Biochemist: The target is an ArnR1-like winged helix-turn-helix domain-containing protein from Nitrososphaerota.

Target sequence: MKYRSRTDIFASILQSANNPKGVGITTIMYKSFLSHYQLKKYLSIMLENDLIKLEAEEHLYKITEKGLRFLQLFSNINELIDTTKEYNI

Starting minibinder: NPSSAEAAVLALDDDEATGPASPEEREIMARIFYLLVPLAEGIPGGEARRKRPELVSLMRELRRRRQ

Folding the sequences together gives this model.
Amino acid sequence: MKYRSRTDIFASILQSANNPKGVGITTIMYKSFLSHYQLKKYLSIMLENDLIKLEAEEHLYKITEKGLRFLQLFSNINELIDTTKEYNI
Amino acid sequence: NPSSAEAAVLALDDDEATGPASPEEREIMARIFYLLVPLAEGIPGGEARRKRPELVSLMRELRRRRQ
């Protein structure tokens, strides 16, 4: 049984929104496997923290520079954990 | 606002994708987000050198708990 952490979900949303033209909410729902209700909650947090922006006239979400750094840092640390073993377990 | 961000993540409901999370796991997830946000903002190097090891430790701990 494999569940995603909330942090994995934030990263998934950012990856989905990493398109120069932006992406609509339906595309994010599909790629992140979230209901509209749950996705709106995550997006609210991400908008508040400037990880993502909404192009209101087009109803398109875009990753911000901060969001990209967030995603890169998350990915780099996961890669570090995956390639190194903690021998003090 | 880091404390506001942490509280917002703590308030997220469990769902089919995340499954149940213990109070400890929820706290770890919220703390990870709280550290990622300022690091992504680009805080001063001295602060970053302190926060990054804590972030790594928390992500390792979460991985261990959710195996």
């Amino acid at each position: 049984m494999k569940y995603r952490s909330r942090t994995d979900i934030f990263a998934s949303i950012l990856q989905s929104a990493n398109n120069p033209k932006g992406v609509g909410i339906t595309t994010i729902m599909y790629k992140s496997f979230l209901s509209h209700y749950q996705l709106k909650k995550y997006l609210s947090i991400m908008l508040e923290n400037d990880l993502i922006k909404l192009e209101a006239e087009e109803h398109l979400y875009k990753i911000t520079e901060k969001g990209l750094r967030f995603l890169q840092l998350f990915s780099n640390i996961n890669e570090l954990i995956d390639t190194t073993k903690e021998y003090n377990i | 606002n880091p404390s506001s961000a942490e509280a917002a993540v703590l308030a997220l409901d469990d769902d089919e994708a995340t499954g149940p999370a213990s109070p400890e796991e929820r706290e770890i997830m919220a703390r990870i987000f709280y550290l990622l946000v300022p690091l992504a903002e680009g805080i001063p190097g001295g602060e970053a050198r302190r926060k990054r090891p804590e972030l790594v430790s928390l992500m390792r701990e979460l991985r261990r708990r959710r195996q």

All structures and outcomes here are computed predictions, and none has been confirmed by experiment.

The first candidate changes binder alanine 17 to proline. What happens?

Structural biologist: Ala17 sits in a loop, where its backbone hydrogen-bonds to the backbone of target Arg4. The candidate ranks worse, so the starting design remains the running best. Pro17 has no lasting contact with the target. Proline lacks an amide hydrogen and restricts the backbone, and either could spoil that pairing.

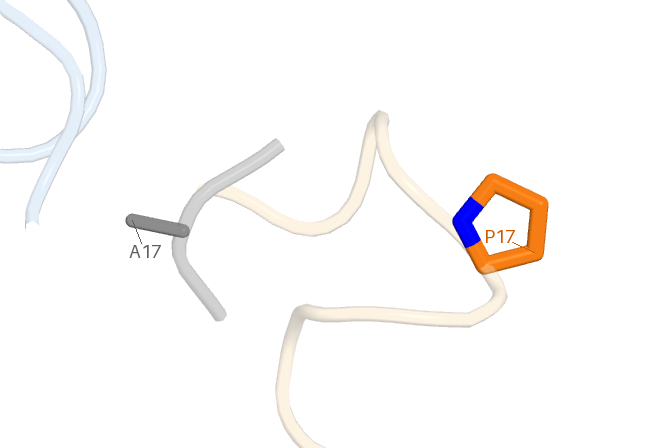
Alanine 17 to proline, with the old binder laid onto the new pose and no target residue near enough to draw; close-ups show the old side chain gray, the new one orange and target residues blue. Each close-up shows one of several predicted models, with close polar atoms joined by dashes; a bond that most other predictions lack is treated as absent in the text.

Biochemist: What about leucine 36 to valine, in the binder's second helix?

Structural biologist: Leu36 rests against target Phe70, Leu73 and Phe74. This candidate is expected to be a weaker binder and is dropped. Val36 reaches only Phe70, so it is probably too short to fill this hydrophobic patch.

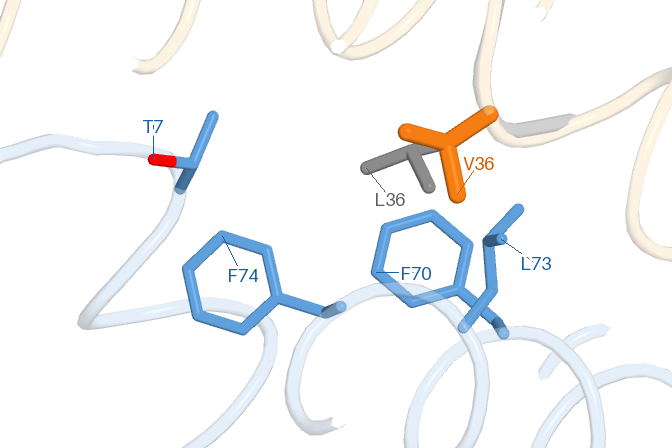
Leucine 36 to valine, with target Thr7, Phe70, Leu73 and Phe74.

Biochemist: And glutamate 41 to proline, in the same helix?

Structural biologist: Glu41 lies against target Lys66 and forms a salt bridge with it. The calculation strongly disfavors the substitution, and the binder can no longer be placed reliably. Proline removes the charge and may also distort the helix.

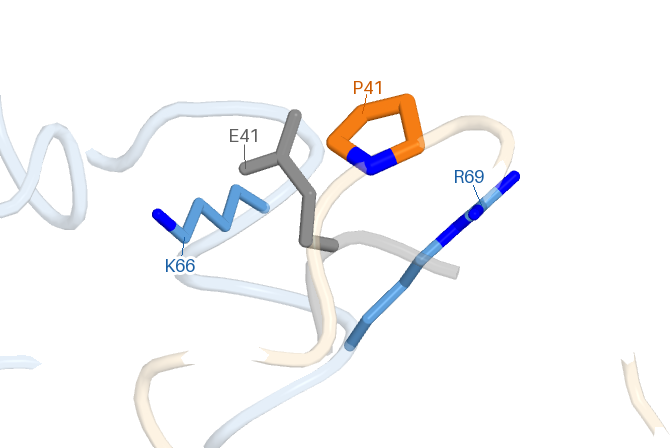
Glutamate 41 to proline, laid onto the earlier design's pose beside target Lys66 and Arg69.

Biochemist: How does arginine 64 to proline fare?

Structural biologist: Arg64, in the binder's third helix, has no consistent target contact. The candidate ranks far worse. Pro64 has none either, but the pose shifts: binder Ala8 leaves target Ile45, binder Val9 leaves target Phe10, and binder Leu10 moves against target Tyr42 and Ile45. Proline likely disrupts a helix that holds the binding face in position.

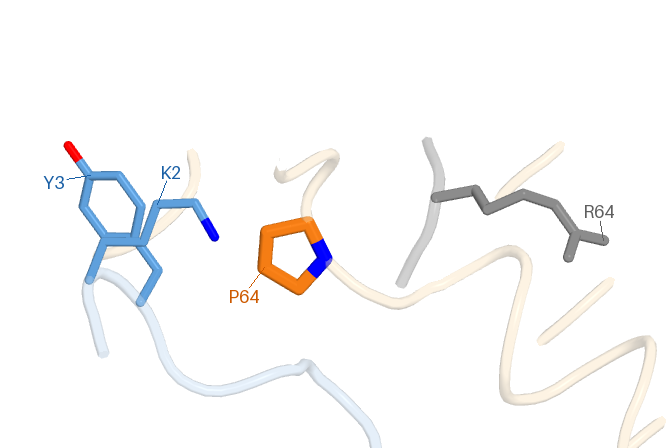
Arginine 64 to proline, with the old binder laid onto the new pose, near target Lys2 and Tyr3.

Biochemist: What does aspartate 15 to valine do in the binder's loop?

Structural biologist: Asp15 touches target Gln38. The result is expected to be a much weaker binder, so the starting design stays. Val15 contacts target Gln38 and Tyr42, but binder Leu12 loses its backbone hydrogen bond to target Arg6 and its contact with target Lys41, and binder Val9 leaves target Phe10. A branched hydrophobic residue may pull the loop into a less suitable shape.

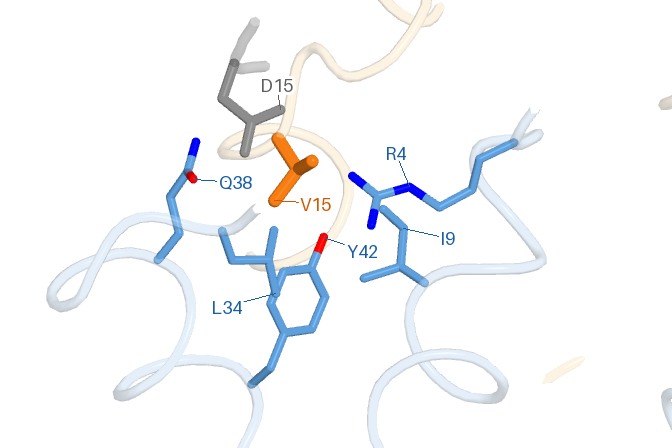
Aspartate 15 to valine, with target Arg4, Ile9, Leu34, Gln38 and Tyr42.

Biochemist: And proline 53 to arginine?

Structural biologist: Pro53 is in the binder's third helix and makes no regular contact with the target. This candidate ranks better and becomes the running best. Arg53 also stays clear of the target. Elsewhere, binder Val9 and Asp14 gain hydrogen bonds to target Arg6 and Tyr42 respectively, while binder Ala17 loses its pairing with target Arg4. Removing proline may help the helix, but the contacts offer no clear explanation.

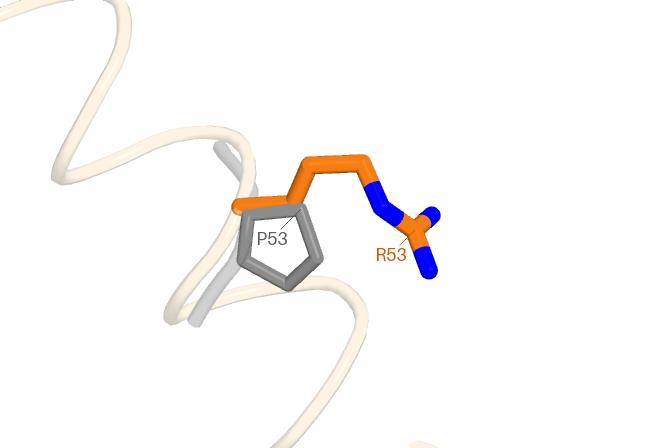
Proline 53 to arginine, with no target residue close enough to draw.

Biochemist: On that background, what about arginine 66 to tyrosine?

Structural biologist: Binder Arg66, at the end of the third helix, only grazes target Tyr3 and Arg4. The ranking is about the same, and the substitution is not kept. Tyr66 settles against target Tyr3, Arg4 and Ser5, while binder Leu36 loses target Phe74. Gains at the edge may be offset in the core.

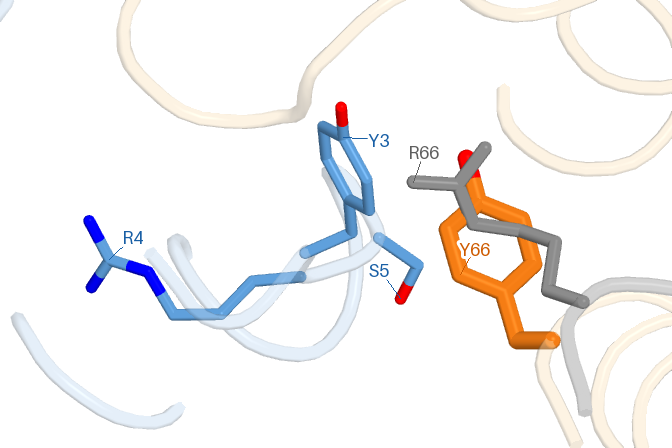
Arginine 66 to tyrosine, with target Tyr3, Arg4 and Ser5.

Biochemist: What comes of leucine 55 to tryptophan?

Structural biologist: Leu55, in the binder's third helix, meets target Leu73 and Ile77. Tryptophan is strongly disfavored by the calculation. It keeps those partners and adds target Phe74, but binder Leu39 loses target Leu73, binder Met59 loses target Phe74, and binder Arg63 loses its hydrogen bond to target Asn78. The large ring seems to crowd out its neighbors.

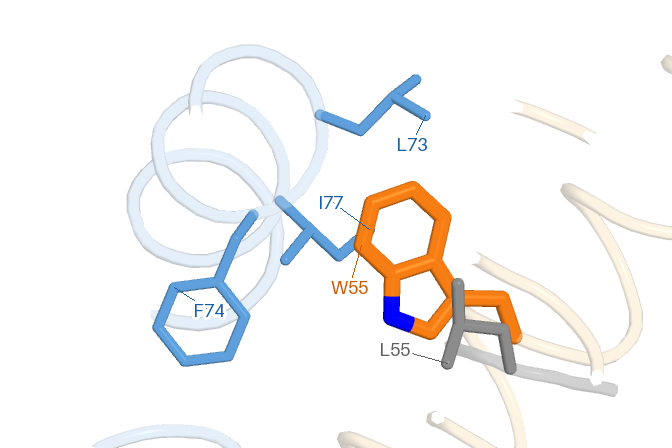
Leucine 55 to tryptophan, with target Leu73, Phe74 and Ile77.

Biochemist: Back at binder position 41, what about glutamate 41 to aspartate?

Structural biologist: Glu41 still pairs with target Lys66. The candidate ranks about level with the running best, so glutamate stays. Asp41 preserves both the contact and the salt bridge, suggesting that either acidic side chain can reach the lysine.

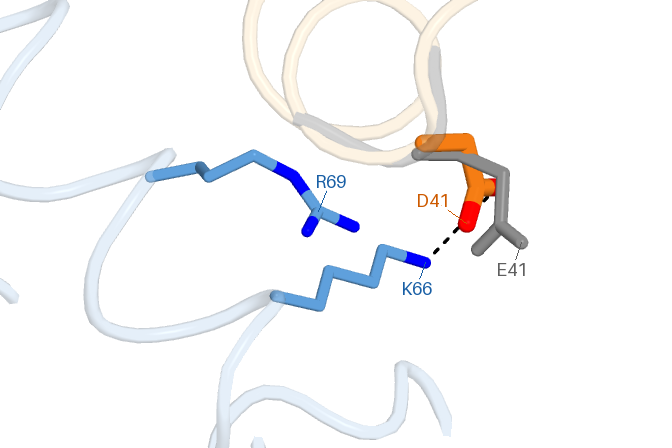
Glutamate 41 to aspartate, with target Lys66 and Arg69.

Biochemist: How does proline 38 to alanine fare?

Structural biologist: Pro38 lies within the binder's second helix, with no persistent target contact. The calculation favors this candidate, which becomes the running best. Ala38 makes no such contact either, but the loop readjusts: binder Asp13 gains a backbone hydrogen bond to target Arg6, and binder Asp15 and Ala17 regain target Gln38 and Arg4, while binder Val9 loses target Arg6 and Ile45. Alanine plausibly steadies a helix that carries much of the interface.

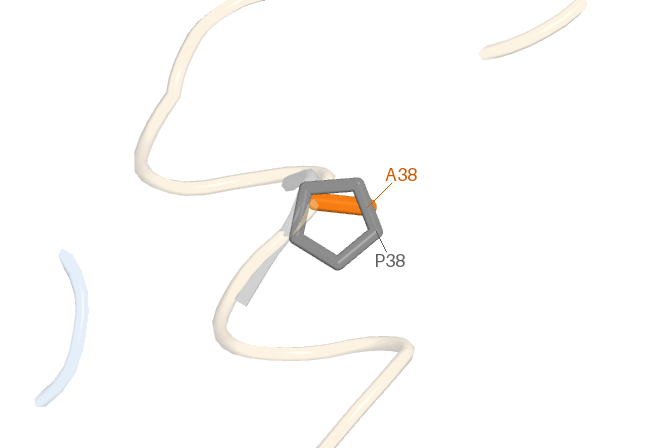
Proline 38 to alanine, with no target residue close enough to draw.

Biochemist: And arginine 60 to glutamate?

Structural biologist: Arg60, in the binder's third helix, leans on target Ile81 and hydrogen-bonds to target Thr84. Predicted binding is essentially unchanged, and arginine is retained. Glu60 keeps the Ile81 contact without the hydrogen bond, and binder Val56 loses target Leu80. Neither that bond nor the positive charge appears essential.

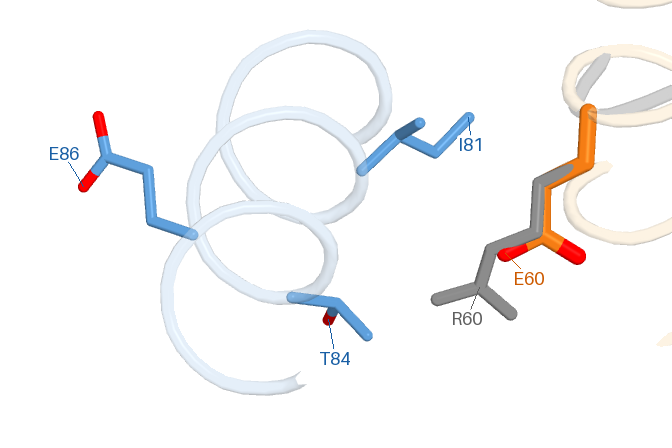
Arginine 60 to glutamate, with target Ile81, Thr84 and Glu86.

Biochemist: What happens with leucine 36 to tryptophan?

Structural biologist: Binder Leu36 occupies the patch formed by target Phe70, Leu73 and Phe74. The candidate ranks far worse. Trp36 keeps those contacts, reaches target Ile77 and hydrogen-bonds to target Thr7. Farther away, binder Val9 trades target Phe10 for Arg6 and Ile45, and binder Asp13 and Asp15 lose their links to target Arg6 and Gln38. The ring is probably too big to fit without unseating other parts of the binder.

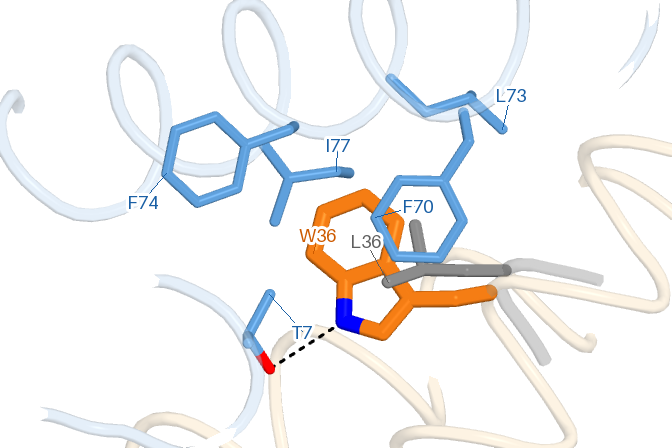
Leucine 36 to tryptophan, with target Thr7, Phe70, Leu73, Phe74 and Ile77.

Biochemist: And leucine 36 to arginine?

Structural biologist: The starting point is again leucine against target Phe70, Leu73 and Phe74. A much weaker binder is expected, so Leu36 stays. The prediction gives no trustworthy placement from which to read contacts. Burying a charge among hydrophobic side chains is the likely cost.

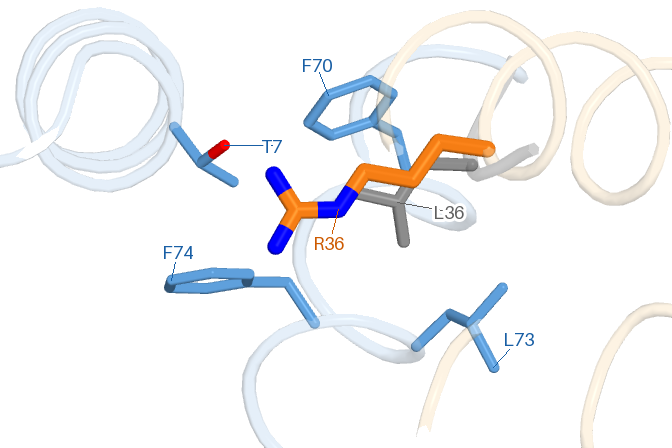
Leucine 36 to arginine, laid onto the earlier design's pose among target Thr7, Phe70, Leu73 and Phe74.

Biochemist: What about alanine 17 to serine, in the binder's loop?

Structural biologist: In the running best, Ala17 pairs backbone to backbone with target Arg4. The calculation has no real preference, and alanine remains. Ser17 makes the same hydrogen bond. Taken with the proline result, this suggests that the backbone matters more here than the choice of small side chain.

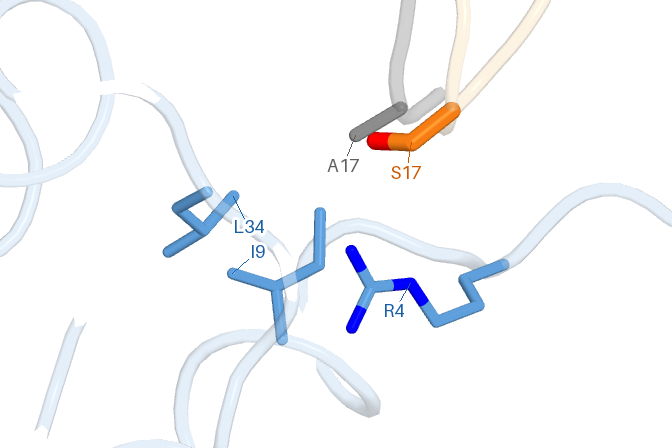
Alanine 17 to serine, with target Arg4, Ile9 and Leu34.

Biochemist: And aspartate 13 to proline, in the same loop?

Structural biologist: Asp13 hydrogen-bonds through its backbone to target Arg6. This candidate ranks about the same and is not carried forward. Pro13 keeps the bond and touches target Lys41, while binder Val9 gains a backbone hydrogen bond to target Arg6. Proline is presumably tolerated because its carbonyl can still accept a hydrogen bond and the loop accommodates its ring.

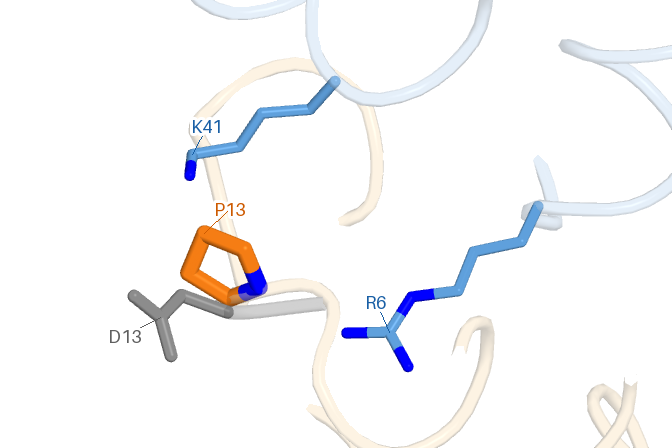
Aspartate 13 to proline, with target Arg6 and Lys41.

Biochemist: What does methionine 29 to glutamate do?

Structural biologist: Met29, in the binder's second helix, lies against target Ser5 and Arg6. The candidate is expected to be a stronger binder and becomes the running best. Glu29 keeps both contacts and adds a salt bridge to Arg6 and a hydrogen bond to its backbone. Binder Leu12 also gains target Phe10, and binder Arg66 gains target Ser5. Glutamate probably suits the site because it offers similar reach with a charge that complements the arginine.

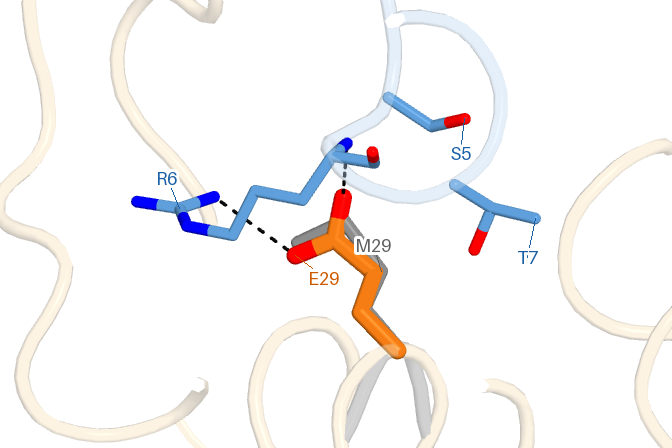
Methionine 29 to glutamate, with target Ser5, Arg6 and Thr7.

Biochemist: Which design is best overall?

Structural biologist: The one combining proline 53 to arginine, proline 38 to alanine and methionine 29 to glutamate. It ranks far better than the start, and its interface is predicted with confidence.

Final sequence: NPSSAEAAVLALDDDEATGPASPEEREIEARIFYLLVALAEGIPGGEARRKRRELVSLMRELRRRRQ

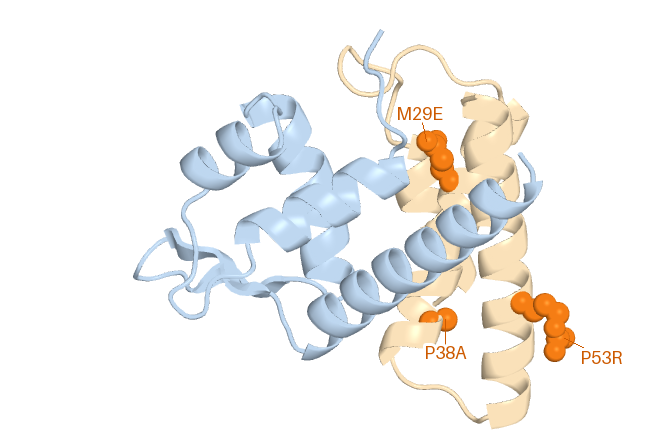
The whole final complex, with the target pale blue, the binder pale orange and the side chains that differ from the start as orange spheres.

Biochemist: So what does this target want from a binder?

Structural biologist: The predictions favor a closely fitted hydrophobic face against target Phe70, Leu73, Phe74 and Ile77. Leucine is preferred at binder position 36 over the smaller, larger and charged alternatives tried, and at 55 over tryptophan. Binder Phe33, Leu39 and Met59 extend that face, and binder Leu12 sits among target Phe10, Tyr42 and Ile45, though these positions are untested.

Around that core, the calculation favors glutamate at binder position 29 for target Arg6, and accepts either acidic residue at 41 for target Lys66. In the binder's loop, it prefers aspartate to valine at 15, and alanine or serine at 17, where the backbone pairs with target Arg4.

The predictions argue against proline in the binder's helices, even away from the target, although the loop tolerates it at 13. They also argue against adding bulk in the core, where a side chain can gain contacts of its own while costing other residues theirs.